User: A tyrosine on a helix sits amid the site where this nanobody meets its target, a thermonuclease family protein.

The target sequence is: MKIHSNPILLVAFLSLLATSTAQAFTVEVRRVHDGDTIQVLSDTLPMPLANMAVRLRGIDTPELAGKCPAEKAKAKLATAYLKGLVKQGDVLTLNNPKWDKYGGRIDADVTWRDVDLAQAMIAAGYAVPYFGKGAKNDWCAP

The starting nanobody is: QVQLVESGGGLVQVGGSLRLSCVVSGSVSNILSMGWYRQAPGKRREMVADILINGVTIYAGSVKGRFTISRDNAKKTSYLQMNNVKPEDTGVYYCRLVLSTPYWGQGTQVTVSS

Predicted complex (target, then binder):
Amino acid sequence: MKIHSNPILLVAFLSLLATSTAQAFTVEVRRVHDGDTIQVLSDTLPMPLANMAVRLRGIDTPELAGKCPAEKAKAKLATAYLKGLVKQGDVLTLNNPKWDKYGGRIDADVTWRDVDLAQAMIAAGYAVPYFGKGAKNDWCAP
Amino acid sequence: QVQLVESGGGLVQVGGSLRLSCVVSGSVSNILSMGWYRQAPGKRREMVADILINGVTIYAGSVKGRFTISRDNAKKTSYLQMNNVKPEDTGVYYCRLVLSTPYWGQGTQVTVSS
Repeated sequence: MKIHSNPILLVAFLSLLATSTAQAFTVEVRRVHDGDTIQVLSDTLPMPLANMAVRLRGIDTPELAGKCPAEKAKAKLATAYLKGLVKQGDVLTLNNPKWDKYGGRIDADVTWRDVDLAQAMIAAGYAVPYFGKGAKNDWCAP
Repeated sequence: QVQLVESGGGLVQVGGSLRLSCVVSGSVSNILSMGWYRQAPGKRREMVADILINGVTIYAGSVKGRFTISRDNAKKTSYLQMNNVKPEDTGVYYCRLVLSTPYWGQGTQVTVSS
């Protein structure tokens, strides 16, 4: 009994790998909201979609509405630092942007003048690395 | 190799003044900010002042109005002018430089005596 070899199965295993290209998008700074969120304007999207908030991927920063006075104070400093780096009208490059749940916000790797803003916030001591898993930093700890 | 050297620390009376200096040695470009931190015994290191690449200054609430940060880009030097010092200003003061990563000095002691 001869087993029939099917050459189509060999061709199927040699199928092309799909390649995807990462898209880099530029946006204009409207204002800094807090230490990890920037309000921006897109020149390529129609209103109201042109107005968006961009969150710096990979960091946790203290919250302006934080649980304690120490966190609130740290949040004001973090916000002031980011405001001192980027100004209204500055151009940001968004790398690997992803829509982050429930509207109005984009997670991205954000570059300003070849500076990774998330890394700048970590280096300045206003953020810690955080990728969405585990407990967030306790900004109220002494 | 980048190195930071603080100077100007020492003993100062309550209500007095002191000026700290931080000199950056080595070849550096694209400095995002220069700043000062301090650490008192038994406490965490805390931010005191920052001066950013665009000249914007940031101060901790406890020192605002009393301390002034400045820089001289030609000398690659940051200054912290400390006026009307209080006992709670006692601690080791560290210079910090931010490029892609932070660089720290070794610290200089400031002691406020009555």

How do they fit together?

Advisor: That tyrosine, target Tyr81, touches binder Ser33 in CDR1 and Leu52 and Ile58 in CDR2, while CDR3 lies against target Ala123 and Ala124. Numbering runs sequentially along each chain, without an antibody scheme. All structures and outcomes here are computed predictions, untested by experiment. Each candidate is compared with the reference, the best design so far.

User: How does p.Arg96Lys affect the thermodynamic favourability of binding?

Advisor: It goes up in the prediction, and this candidate becomes the reference. In CDR3, arginine rests against target Ala124 and hydrogen-bonds to its backbone. Lysine does both and also bonds to the backbone of target Ala123, perhaps because its compact amine fits between the carbonyls. Binder Ser100 gains a backbone hydrogen bond to target Gln119.

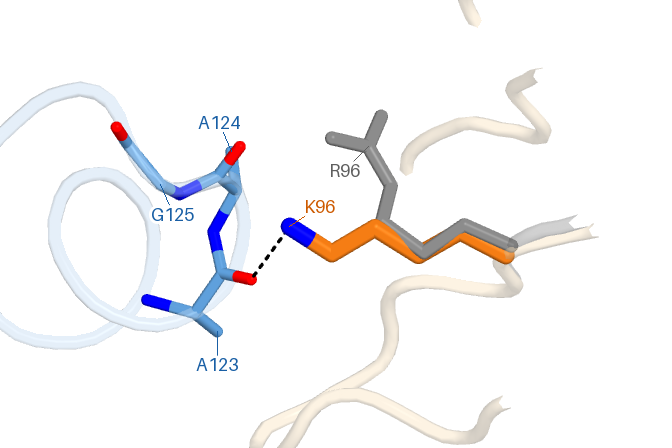
The p.Arg96Lys edit, with the old side chain gray, the new one orange, and target Ala123, Ala124 and Gly125 blue. These views use one predicted model apiece and draw its polar contacts as dashes; the text goes by what most predictions agree on, which may be fewer bonds.

User: Suppose p.Leu32Met and p.Ser100Asn were present. Would the nanobody become a poorer binder?

Advisor: Yes, a far poorer one is predicted. In the reference, binder Leu32 touches target Val115 and Ala120, and binder Ser100 bonds to target Gln119. The candidate cannot be placed reliably, so contacts explain nothing, and neither edit can be singled out.

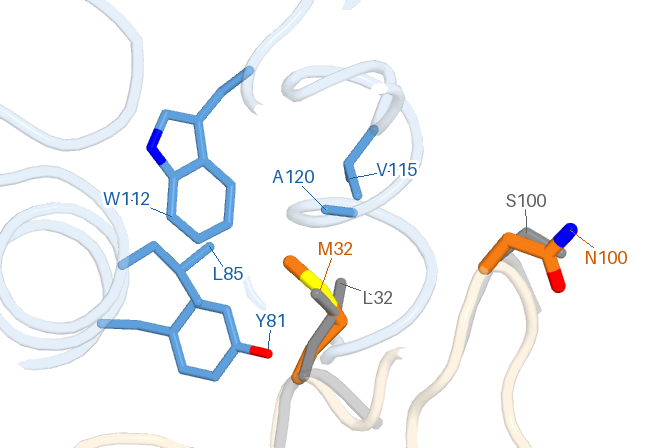
The p.Leu32Met and p.Ser100Asn edits, with target Leu85, Trp112, Val115 and Ala120.

User: Is p.Val98Ile an upgrade over the reference?

Advisor: No, it's a large predicted downgrade. Both side chains at this CDR3 position meet target Ala123 and Ala124. Binder Asn54 gains contact with target Gly84, but binder Ser100 loses its bond to target Gln119. The extra carbon may nudge the loop out of place.

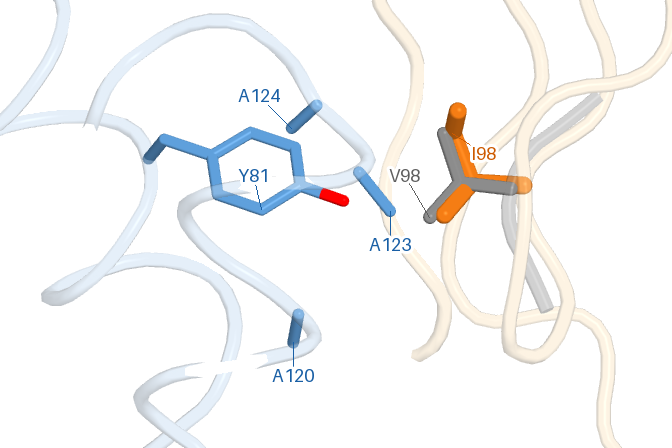
The p.Val98Ile edit, with target Tyr81, Ala120, Ala123 and Ala124.

User: Do p.Leu52Phe and p.Tyr59Ile compromise binding?

Advisor: Yes, predicted binding suffers severely, and no dependable arrangement emerges. In the reference's CDR2, Leu52 nestles against target Tyr81, Gly84 and Leu85, while binder Tyr59 only grazes target Leu77. A rigid phenyl ring might crowd the helix, though either edit could be responsible.

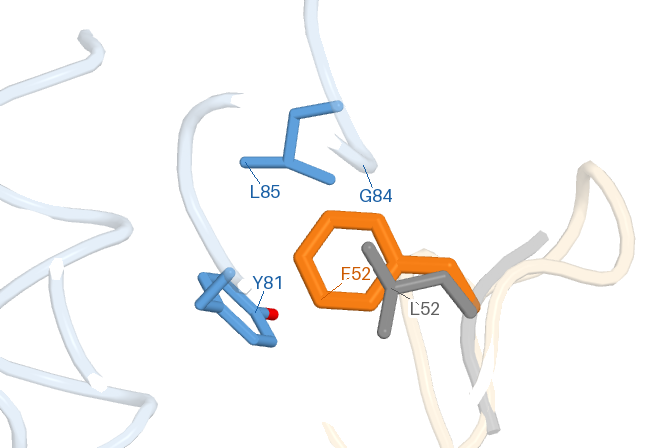
The p.Leu52Phe edit laid onto the earlier design's pose, with target Tyr81, Gly84 and Leu85.

User: Do p.Ile53Leu and p.Ile58Leu leave binding unchanged?

Advisor: No, predicted binding goes up, and both CDR2 edits carry forward. Binder position 53 has no lasting target contact before or after, and position 58 keeps target Ala80 and Tyr81. Binder Arg44 and Val56 lose their packing against target Pro142 and Gly84, respectively. These contacts don't explain the gain.

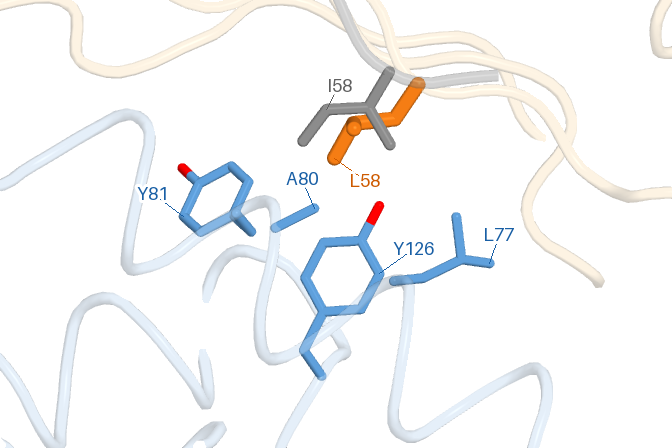
The p.Ile58Leu edit, with target Leu77, Ala80, Tyr81 and Tyr126.

User: What does p.Ser33Thr do to the favourability of binding?

Advisor: It drops sharply in the prediction. Like serine, threonine lies against target Tyr81 and hydrogen-bonds to it. However, binder Lys96 loses its bond to target Ala123 and its packing against Ala124, suggesting that the added methyl disturbs the neighbouring fit.

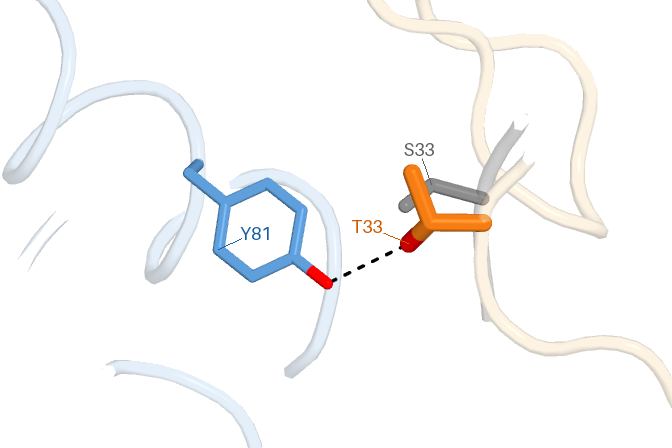
The p.Ser33Thr edit, with target Tyr81.

User: With p.Leu52Ile and p.Val56Thr, would this be a poorer binder?

Advisor: No, a better one is predicted, and both edits join the reference. Binder Leu52 at this stage touches target Tyr81 and Gly84; isoleucine adds Leu85. Neither residue at binder position 56 makes a persistent contact. Binder Leu53 now reaches target Trp112, and binder Asn54 bonds to the backbone of target Gly84 through its own backbone. CDR2 seems to settle more snugly, though neither edit alone can take the credit.

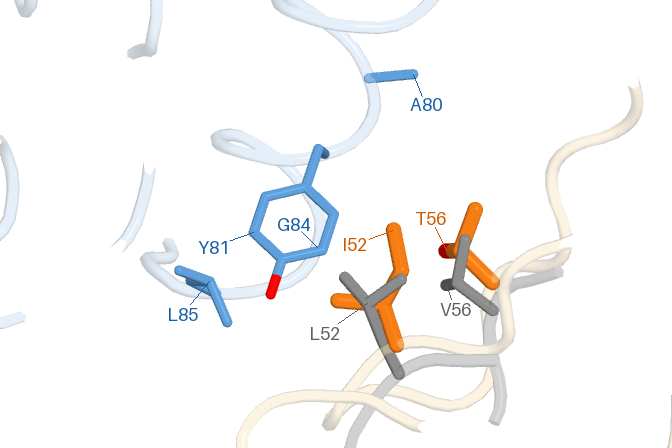
The p.Leu52Ile and p.Val56Thr edits, with target Ala80, Tyr81, Gly84 and Leu85.

User: Are p.Leu58Ile and p.Val98Met together an upgrade?

Advisor: No, they're a steep predicted downgrade. Binder Ile58 adds target Leu77 to Ala80 and Tyr81, binder Met98 keeps target Ala123 and Ala124, and binder Leu32 gains target Trp112. Yet binder Lys96 stops resting against target Ala124. The longer methionine may crowd it, but the edits' effects aren't separated.

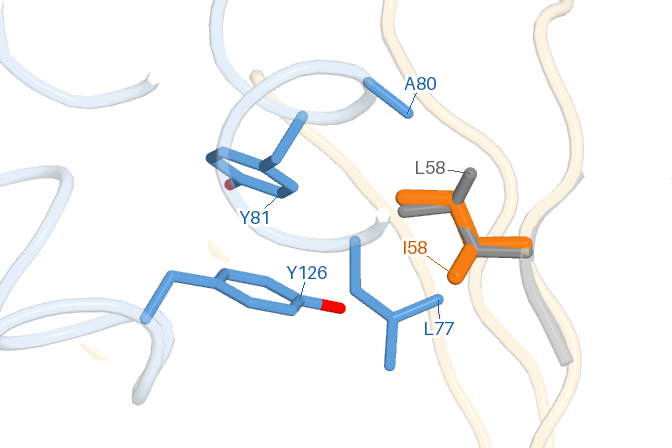
The p.Leu58Ile edit, with target Leu77, Ala80, Tyr81 and Tyr126.

User: Does p.Ser33Leu compromise binding relative to the reference?

Advisor: Yes, heavily, according to the prediction, which finds no convincing placement. Leucine lacks the hydroxyl that serine offers target Tyr81 and is much bulkier. Since threonine keeps a hydroxyl and also fares badly, limited room is the likelier shared cause.

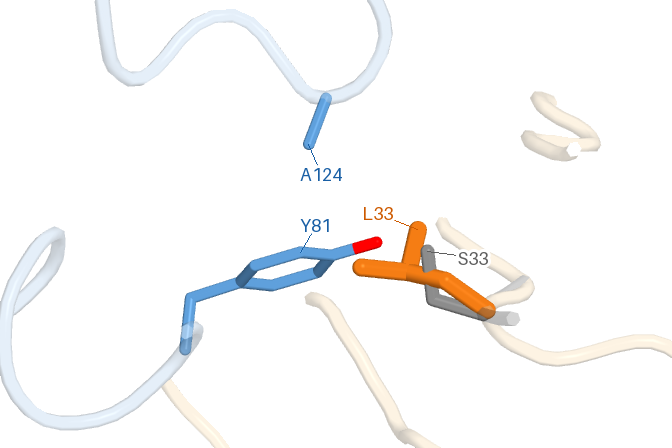
The p.Ser33Leu edit laid onto the earlier design's pose, with target Tyr81 and Ala124.

User: Does p.Ser100Thr leave binding unchanged?

Advisor: Yes, predicted binding is about the same, so the reference stays. Serine at this CDR3 position now only brushes target Gln119 and Ala123, as does threonine. The methyl probably has room at the interface's edge.

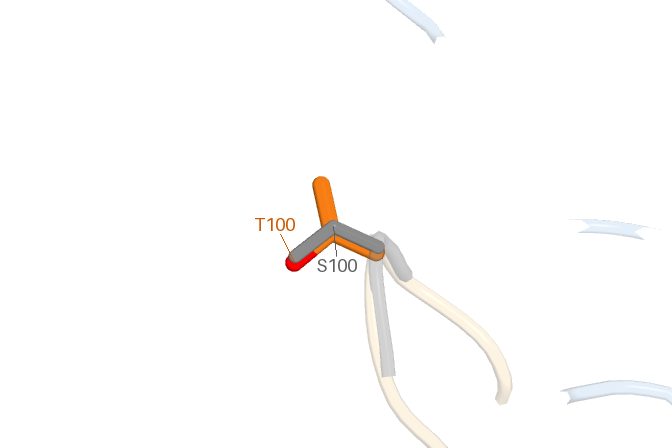
The p.Ser100Thr edit, with no target residue close enough to draw.

User: How is the favourability of binding affected by p.Leu58Ile with p.Val98Ile?

Advisor: It is predicted to go down. Binder Ile58 again adds target Leu77, and binder Ile98 keeps target Ala123 and Ala124, but binder Lys96 again loses its packing against the latter. The earlier loss with p.Val98Ile alone makes that edit the likelier cause.

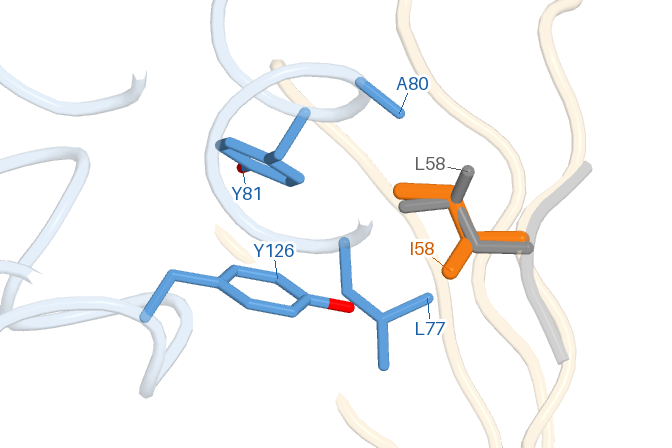
The p.Leu58Ile edit, shown with target Leu77, Ala80, Tyr81 and Tyr126.

User: Suppose p.Leu53Met were present. Would binding be poorer?

Advisor: No, it's expected to be about as good, and the reference keeps leucine. Methionine retains target Trp112 and adds Leu85, while binder Asn54 loses its backbone bond with target Gly84. The gain and loss may cancel.

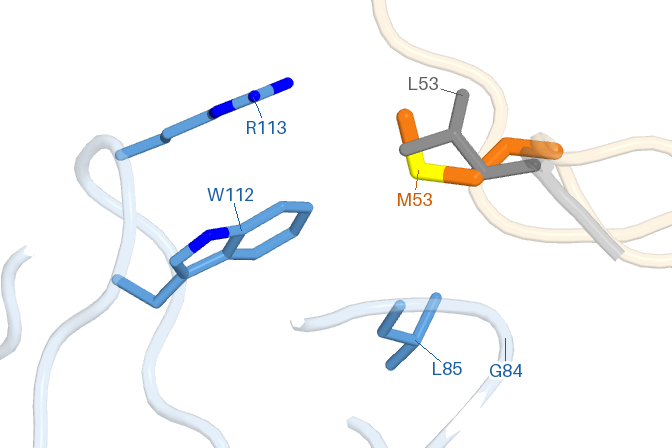
The p.Leu53Met edit, with target Gly84, Leu85, Trp112 and Arg113.

User: Is p.Asp50Tyr an upgrade for binding?

Advisor: No, it's a major predicted downgrade, with the nanobody's position left uncertain. Binder Asp50 in CDR2 hydrogen-bonds to target Tyr126. A short carboxylate suits a tyrosine hydroxyl, and a large ring probably cannot take its place.

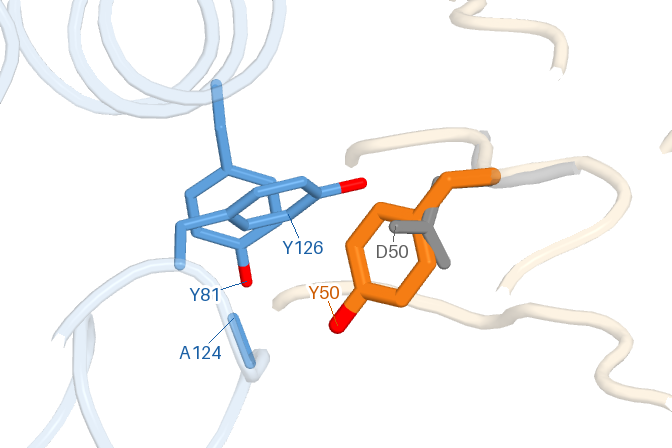
The p.Asp50Tyr edit laid onto the earlier design's pose, with target Tyr81, Ala124 and Tyr126.

User: Do p.Leu53Tyr and p.Ser100Thr compromise binding?

Advisor: No, predicted binding roughly matches the reference, and neither is kept. Binder Tyr53 holds on to target Trp112 and adds packing and a hydrogen bond with target Arg113. Binder Thr100 only skims target Ala123, and binder Val98 loses target Ala124, possibly offsetting the new contacts.

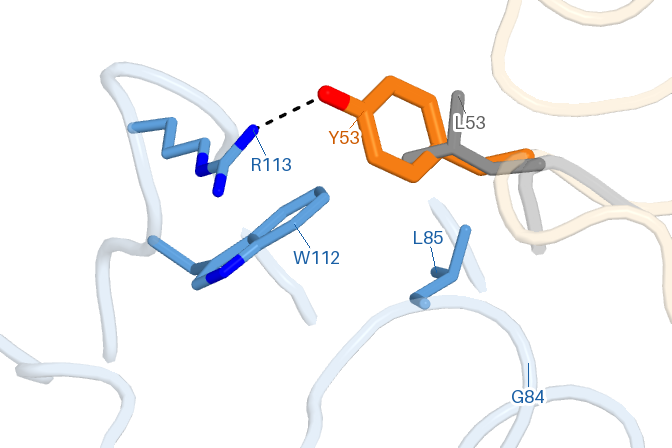
The p.Leu53Tyr edit, with target Gly84, Leu85, Trp112 and Arg113.

User: Does p.Asp50Met leave binding as it is?

Advisor: No, computed binding falls steeply, and no trustworthy complex results. Methionine is flexible but a poor substitute for aspartate as a hydrogen-bond partner of target Tyr126. Both replacements here remove the carboxylate and add bulk, so either change could matter.

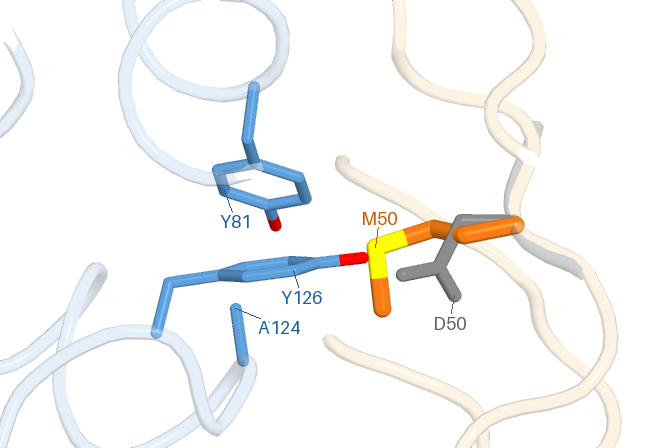
The p.Asp50Met edit laid onto the earlier design's pose, with target Tyr81, Ala124 and Tyr126.

User: How does p.Ile52Asn affect the favourability of binding?

Advisor: It goes far down in the prediction. Asparagine trades packing against target Tyr81, Gly84 and Leu85 for a hydrogen bond to the Gly84 backbone. Binder Asp50 gains contact with target Tyr81 but loses its bond to Tyr126, and binder Leu32 loses target Leu85. At target Gly84, binder Thr56 gains contact and binder Asn54 swaps its backbone-to-backbone bond for another hydrogen bond. A polar amide apparently cannot replace hydrophobic cover on this patch.

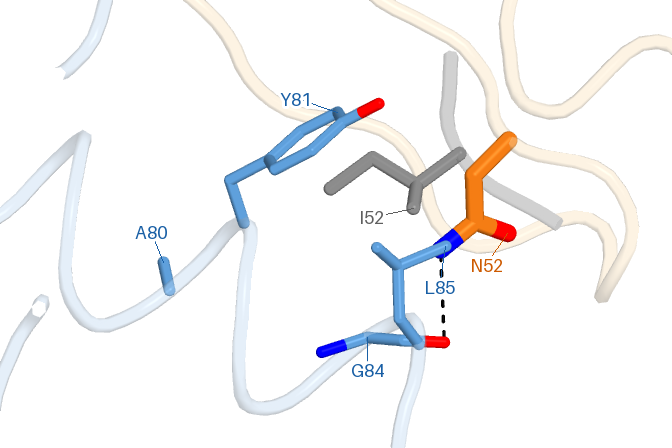
The p.Ile52Asn edit, with target Ala80, Tyr81, Gly84 and Leu85.

User: Which design is best overall?

Advisor: The one carrying p.Leu52Ile, p.Ile53Leu, p.Val56Thr, p.Ile58Leu and p.Arg96Lys. It is predicted to bind far better than the start, with a confidently modelled interface.

Its sequence is: QVQLVESGGGLVQVGGSLRLSCVVSGSVSNILSMGWYRQAPGKRREMVADIILNGTTLYAGSVKGRFTISRDNAKKTSYLQMNNVKPEDTGVYYCKLVLSTPYWGQGTQVTVSS

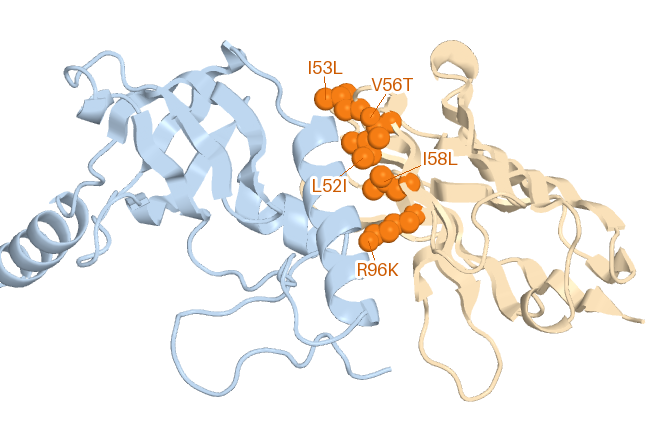
The whole final complex, with the target pale blue, the binder pale orange, and side chains that differ from the start as orange spheres.

User: What does this target want from a binder?

Advisor: The predictions favour aliphatic side chains over the helix around target Tyr81, supplied by binder Ile52 and Leu58, though each arrives alongside another edit. Binder Leu32 and Leu53 extend that cover to target Val115 and Trp112.

They also favour closely fitted polar partners on the binder: small Ser33 for target Tyr81, acidic Asp50 for target Tyr126, and Lys96 for the backbone of target Ala123 and Ala124, with the binder's compact Val98 alongside. Framework Tyr37 and Arg44 add hydrogen bonds to the target's backbone.

They disfavour extra bulk at binder positions 33 and 98, larger uncharged residues at 50, and a polar amide at 52. Positions 53 and 100 tolerate some variation, but added contacts alone don't assure better predicted binding.